Side-chain swaps in a minibinder against the RelE toxin

The target is RelE from Stackebrandtia albiflava, the mRNA-degrading endonuclease of the RelBE toxin-antitoxin system.

Target sequence: MVRFAVRFTGSAARTRDDLPGPARRALDDLVERLASDPFLGGAPAEAAAEHSATFGRGGVLEYAVHTRLTTVSVIRIVYMG

Starting binder sequence: NRRRRRRRRLLALLDSASRLLRRGHRRRAVRFLRRAAEVLREMRRDGDDPRLYRFASRFFRRYFRRFRSIVPPFFRRLA

Computed backbone of the complex, before any changes:
Amino acid sequence: MVRFAVRFTGSAARTRDDLPGPARRALDDLVERLASDPFLGGAPAEAAAEHSATFGRGGVLEYAVHTRLTTVSVIRIVYMG
Amino acid sequence: NRRRRRRRRLLALLDSASRLLRRGHRRRAVRFLRRAAEVLREMRRDGDDPRLYRFASRFFRRYFRRFRSIVPPFFRRLA
């Protein structure tokens, strides 16, 4: 399986950088999973379609999968924990 | 397509609410949380993204317990 690059938009990067330690560690774990399998064990969805995944106690990641570029773009991080 | 737009709307509303909550603007955040709860009810009714629905629903329940100063009726029905 090809390993995907995971990139963050400026807004998402700022939210990532402000996360408390436990939430940041949970996010980093999800990012590693996405790099290994951007569909997280599910069937491949429409390329470039918006996806979401949860992390930690109160986090949700919104991302797009660019299969031809082997890249995941993180569009938004919502943390409410 | 409707399901994708609804998910995007939910996440945008929660994002806005979370930013306001971090700045201490709880009353303003409730306006966004009310709208997010409406989207969650639609998602439950139509069976959209059941994992995301359950996750967000649990968060609203935790929010109610954490931020007791404002308890709109929509939180009780959602929880």

The target site consists mainly of strand residues, including T54, G58, G59, V60, E62 and R76 through Y79, bordered by loops carrying E46, E50, G56, R57 and M80. The 79-residue helical binder meets it through helices 1 and 3. All structures and binding effects here come from computation, not from measurement. Every swap is in the binder, and each variant is built from and compared with the running best.

In trial 1, the R51E+Y63F variant is predicted to gain affinity and becomes the running best. On helix 3, R51 has no steady target contact, whereas E51 hydrogen-bonds to the target's T54, whose hydroxyl is a natural partner for a carboxylate. Neither Y63 nor F63 steadily touches the target. The new bond is a plausible cause, although the swaps are not tested separately.

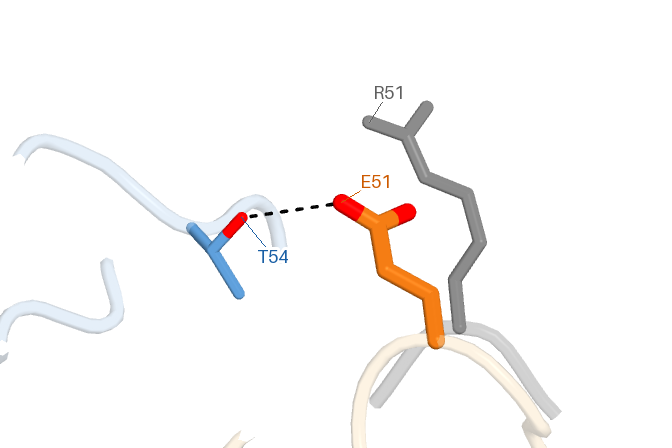
R51E beside the target's T54, with the old side chain gray, the new one orange and target residues blue. Here and below, any dashes link polar atoms that lie close in one sampled model; the text follows the consensus of the predictions, so the two can differ.

Were the binder to take on R4G+L52A, in trial 2, the predicted result would be a large loss of binding. R4 on helix 1 rests against the target's A49, and L52 on helix 3 against its V60. Both swaps remove side-chain bulk, and glycine can also loosen a helix. The variant has no reliable placement on the target and is dropped.

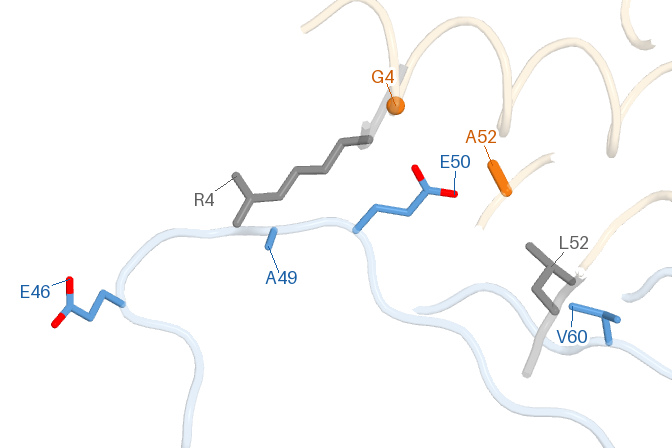
R4G+L52A with the target's E46, A49, E50 and V60.

In trial 3, D15M+R62D greatly weakens modelled binding and is discarded. D15 on helix 1 lies against the target's R76 and V78 and forms a salt bridge with R76, which methionine cannot do. D62 would remove the positive charge that R62 on helix 3 holds near the target's R57. With the complex unsettled, the lost bridge is only a suspect.

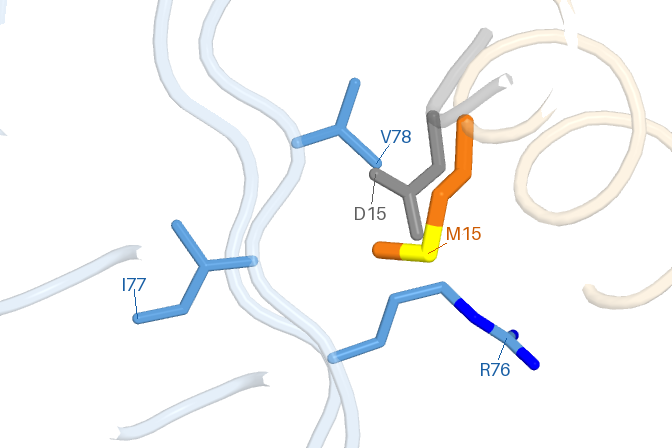
D15M with the target's R76, I77 and V78.

In trial 4, variant R8W+A12I behaves as a severely compromised binder in the prediction and is not kept. On helix 1, R8 forms a salt bridge with the target's E50, and A12 grazes its R76. Tryptophan gives up the charge, and both replacements might crowd the interface, but no dependable complex emerges to show this.

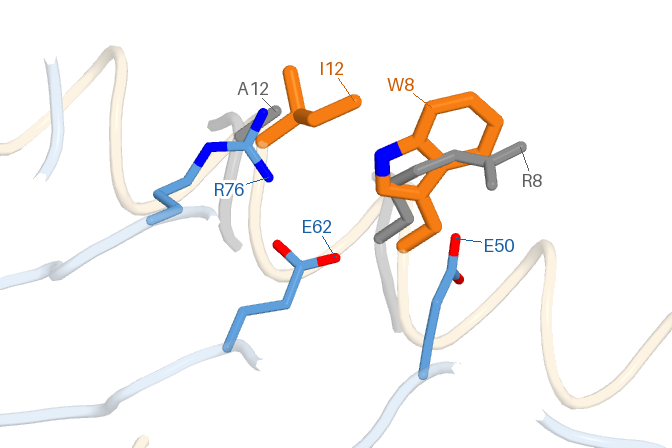
R8W+A12I with the target's E50, E62 and R76.

For the R7K+L14K+F55Y variant of trial 5, predicted binding deteriorates sharply, and the running best stands. On helix 1, R7 hydrogen-bonds to the backbone of the target's E50 and L14 leans on its M80. On helix 3, F55 covers the target's T54, G58, G59 and V60. Lysine at 14 would put a charge in a nonpolar contact, but the variant's position is uncertain and no single swap can be blamed.

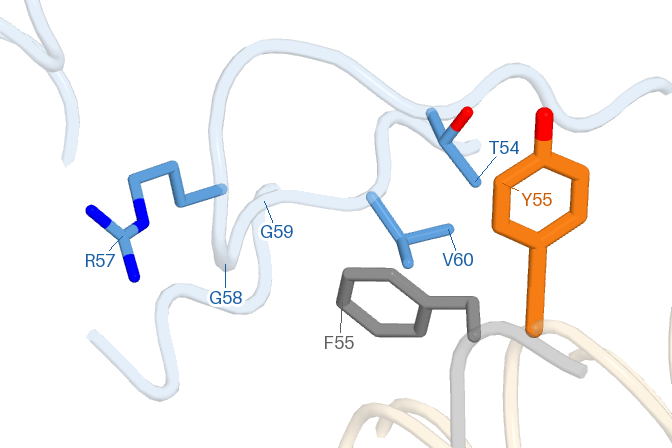
F55Y, laid onto the earlier design's pose, with the target's T54, R57, G58, G59 and V60.

In trial 6, the R8Y+L52R+R62M variant is expected to lose much affinity and is set aside. Tyrosine cannot reproduce the R8 salt bridge to the target's E50, and R52 brings a charge to where leucine meets the target's V60. Removing the like charge near the target's R57 evidently does not compensate. No convincing bound arrangement is found.

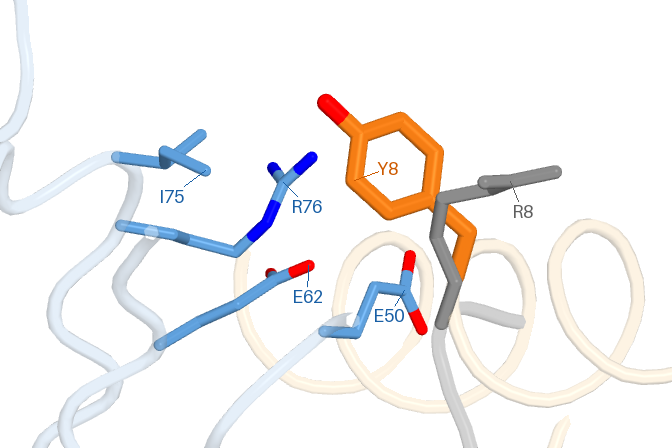
R8Y with the target's E50, E62, I75 and R76.

Were the binder to adopt R8A+R19K+F59K, in trial 7, the result would be a plain loss of predicted binding, so it is not kept. A8 only brushes the target's E50 and E62, without a salt bridge. Position 19 stays marginal, near the target's T15. On helix 3, F59 rests on the target's M80, while K59 lies against G58 and M80 and hydrogen-bonds to the backbones of R57 and M80. These additions apparently do not offset the lost bridge or aromatic ring.

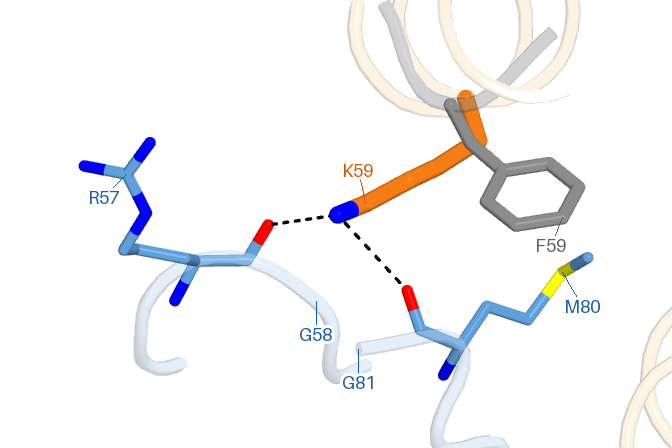
F59K with the target's R57, G58, M80 and G81.

In trial 8, S18I+L21A leaves computed binding about unchanged and is not carried forward. On helix 1, I18 sits against the target's M80 as S18 does, and position 21 has no steady contact either way. Elsewhere, gains and losses may cancel. For example, the binder's F55 trades the target's T54 for V78 and E51 picks up packing on T54, while L14 leaves the target's M80 and R22 loses its hydrogen bond to the target's Y79 backbone.

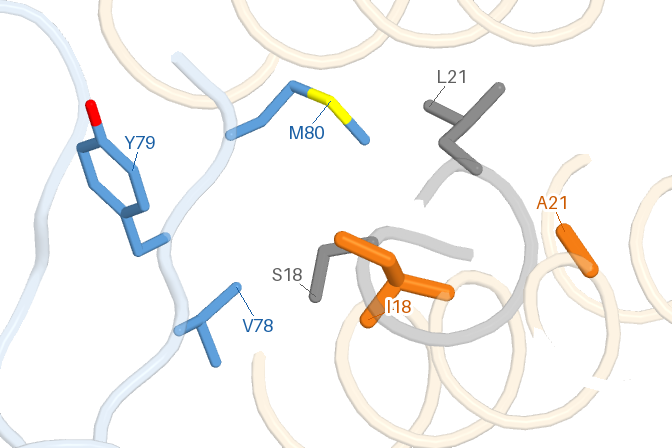
S18I+L21A with the target's V78, Y79 and M80.

In trial 9, variant L11A+F55Y is modelled as a far poorer binder and is dropped. L11 on helix 1 lies across the target's V60 and E62, and alanine is probably too short to fill that space. The ring at 55, also next to the target's V60, gains a hydroxyl. Without a trustworthy complex, the two effects cannot be separated.

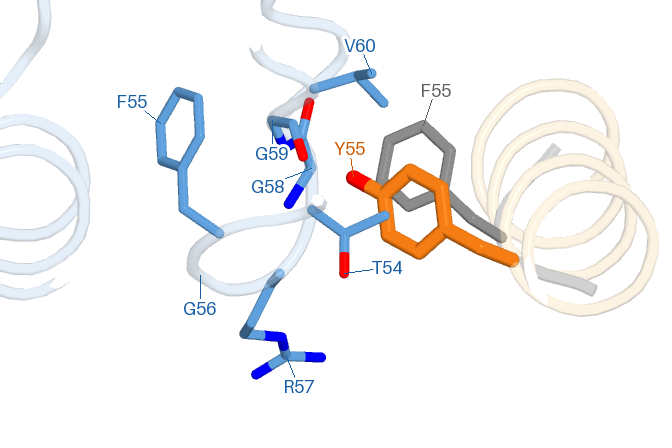
F55Y, laid onto the earlier design's pose, with the target's T54 through V60.

For the L11I+R62Q variant of trial 10, binding is predicted to deteriorate greatly, and the running best stands. I11 keeps the target's E62 but loses V60, suggesting that a side chain branched near the backbone fits poorly. Q62 settles against the target's M80, and the binder's E51 and R58 gain contacts. However, L14 and S18 leave the target's M80 and L52 leaves its V60, thinning the nonpolar interface.

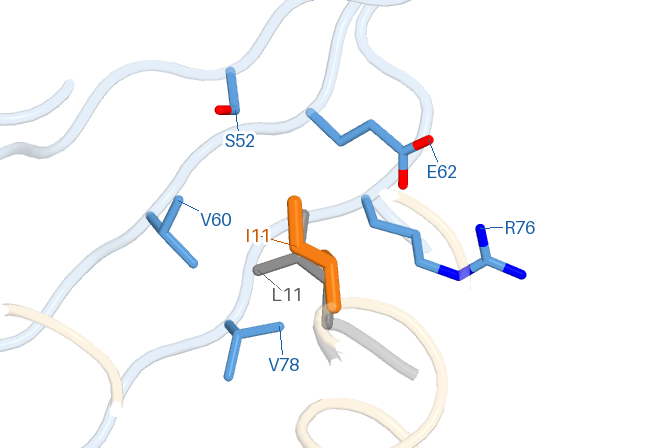
L11I with the target's S52, V60, E62, R76 and V78.

In trial 11, the R7A+F55Y variant is predicted to lose much affinity and is discarded. A7 cannot make arginine's hydrogen bond to the target's E50 backbone. Y55 retains the target's T54 and V60 but not G58 or G59. L14 also parts from the target's M80, and R22 from its Y79 backbone, so helix 1 seems to loosen along its length.

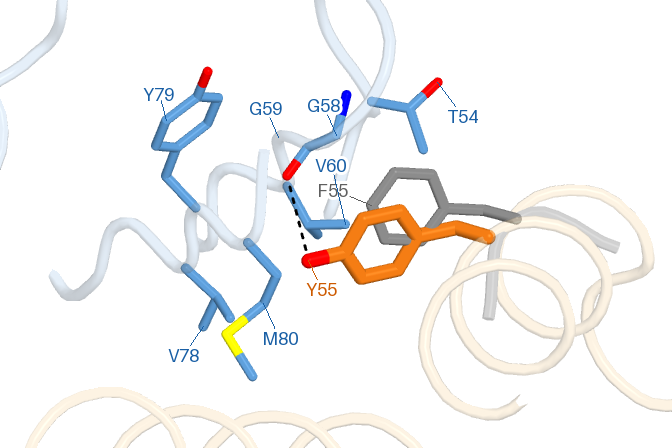
F55Y with the target's T54, G58, G59, V60 and V78 through M80.

Were the binder to carry E51Y+L52S, in trial 12, a large loss of binding would be expected, so neither swap is kept. They remove the carboxylate that bonds to the target's T54 and the leucine that covers its V60, and the variant finds no reliable placement. Alanine, arginine and serine at 52 all accompany large predicted losses, which suggests a need for nonpolar bulk, though none is tried alone.

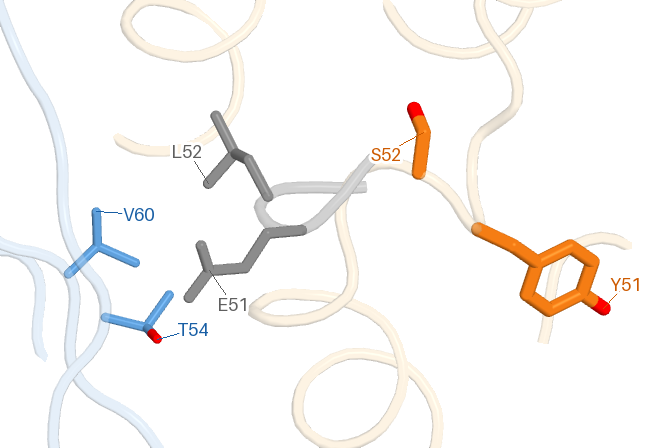
E51Y+L52S, laid onto the earlier design's pose, with the target's T54 and V60.

In trial 13, R7M+L33A greatly weakens predicted binding and is set aside. M7 touches the target's E50 but cannot donate arginine's hydrogen bond. Shortening L33 on helix 2 removes a glancing contact with the target's M80 and may disturb the binder's core. F59 gains the target's V78 and F63 its M80, but L14 and S18 lose M80 and L52 loses V60.

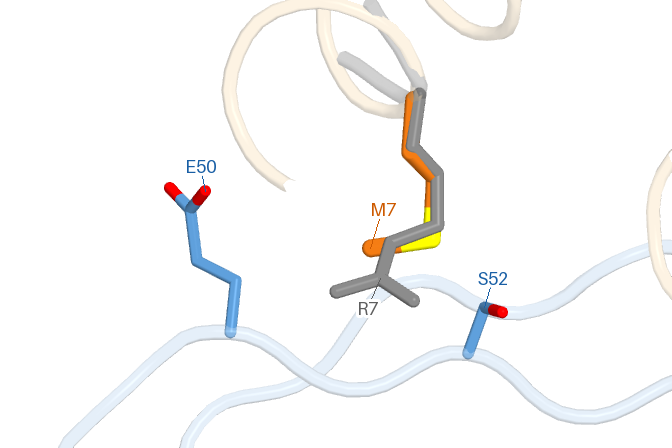
R7M with the target's E50 and S52.

In trial 14, variant S18V+V39I+F55Y behaves as an improved binder in the model and becomes the running best. Y55 gives up the target's V60, extends over G56 and R57, and hydrogen-bonds to the G56 backbone, which phenylalanine's ring cannot do. V18 only skims the target's V78 through M80, and position 39 on helix 2 has no steady contact. R58 gains a hydrogen bond to the target's R57 backbone, and R62 no longer crowds that residue's charge. The earlier F55Y variants also change R7 or L11, so those accompanying swaps may explain their predicted losses.

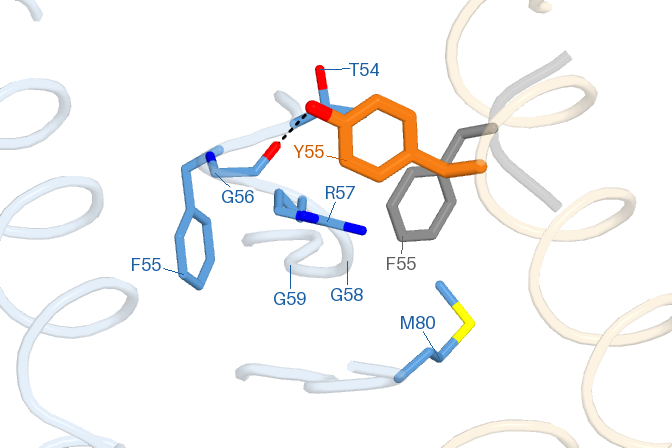
F55Y with the target's T54 through G59 and M80.

For the D15E+V18M variant of trial 15, predicted binding improves, and it becomes the running best. E15 loses contact with the target's V78 but, unlike methionine, preserves the salt bridge with R76. The longer, flexible M18 packs against the target's M80, which valine only grazes. R8 loses its packing on the target's E50, and R19 a hydrogen bond to the target's T15. Fuller coverage of M80 may outweigh these losses, though either swap could be responsible.

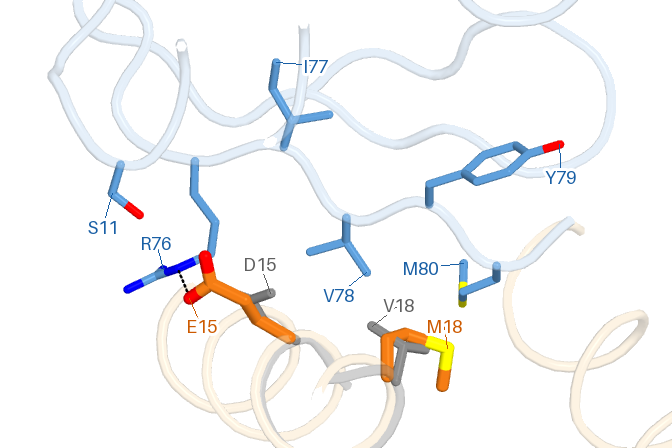
D15E+V18M with the target's S11 and R76 through M80.

In trial 16, the R7M+L11I+R26E variant is expected to lose much affinity and is dropped. It removes the R7 bond to the target's E50 backbone and reshapes L11, which now touches the target's V60, E62 and V78. R26 on helix 2 has no steady target contact. No dependable complex forms, and the outcome agrees with earlier variants containing R7M or L11I.

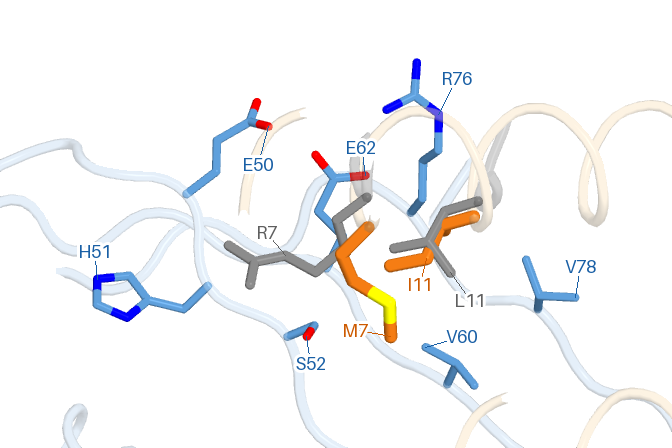
R7M+L11I with the target's E50, S52, V60, E62, R76 and V78.

The best design overall is that of trial 15, predicted to bind far better than the start, with a confidently modelled interface. It carries D15E+S18M+V39I+R51E+F55Y+Y63F.

Final binder sequence: NRRRRRRRRLLALLESAMRLLRRGHRRRAVRFLRRAAEILREMRRDGDDPELYRYASRFFRRFFRRFRSIVPPFFRRLA

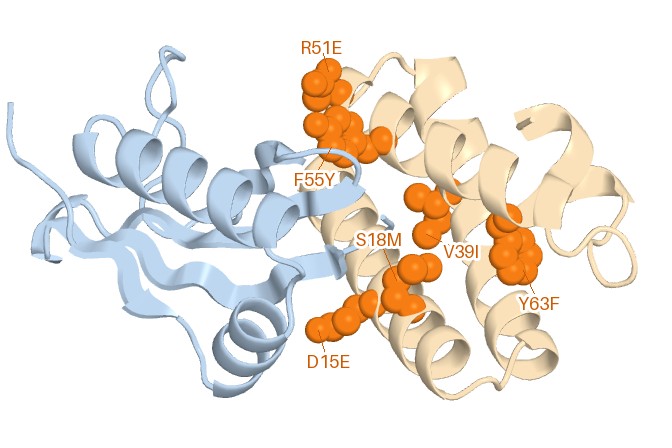
The final complex, with the target pale blue, the binder pale orange and side chains that differ from the start as orange spheres.

The predictions favor a nonpolar center, with leucines at binder positions 11 and 52 over the target's V60, and L14, M18 and F59 around the target's M80. Around it they favor matched charges, with R4 and R8 facing the target's E46 and E50, and an acidic residue at 15 facing its R76. Arginines at 7, 22, 58 and 62 hydrogen-bond to the target backbone at E50, Y79, R57 and M80, respectively. Glutamate at 51 suits the target's T54, and tyrosine at 55 suits its glycine-rich turn when the helix 1 contacts are retained.

Because the swaps always come in groups, these preferences are inferences. On that basis, the predictions argue against shortening L11 or making it isoleucine, placing small or charged residues at 52, putting lysine at 14 or 59, replacing R7, and giving up the charges at 4, 8 and 15.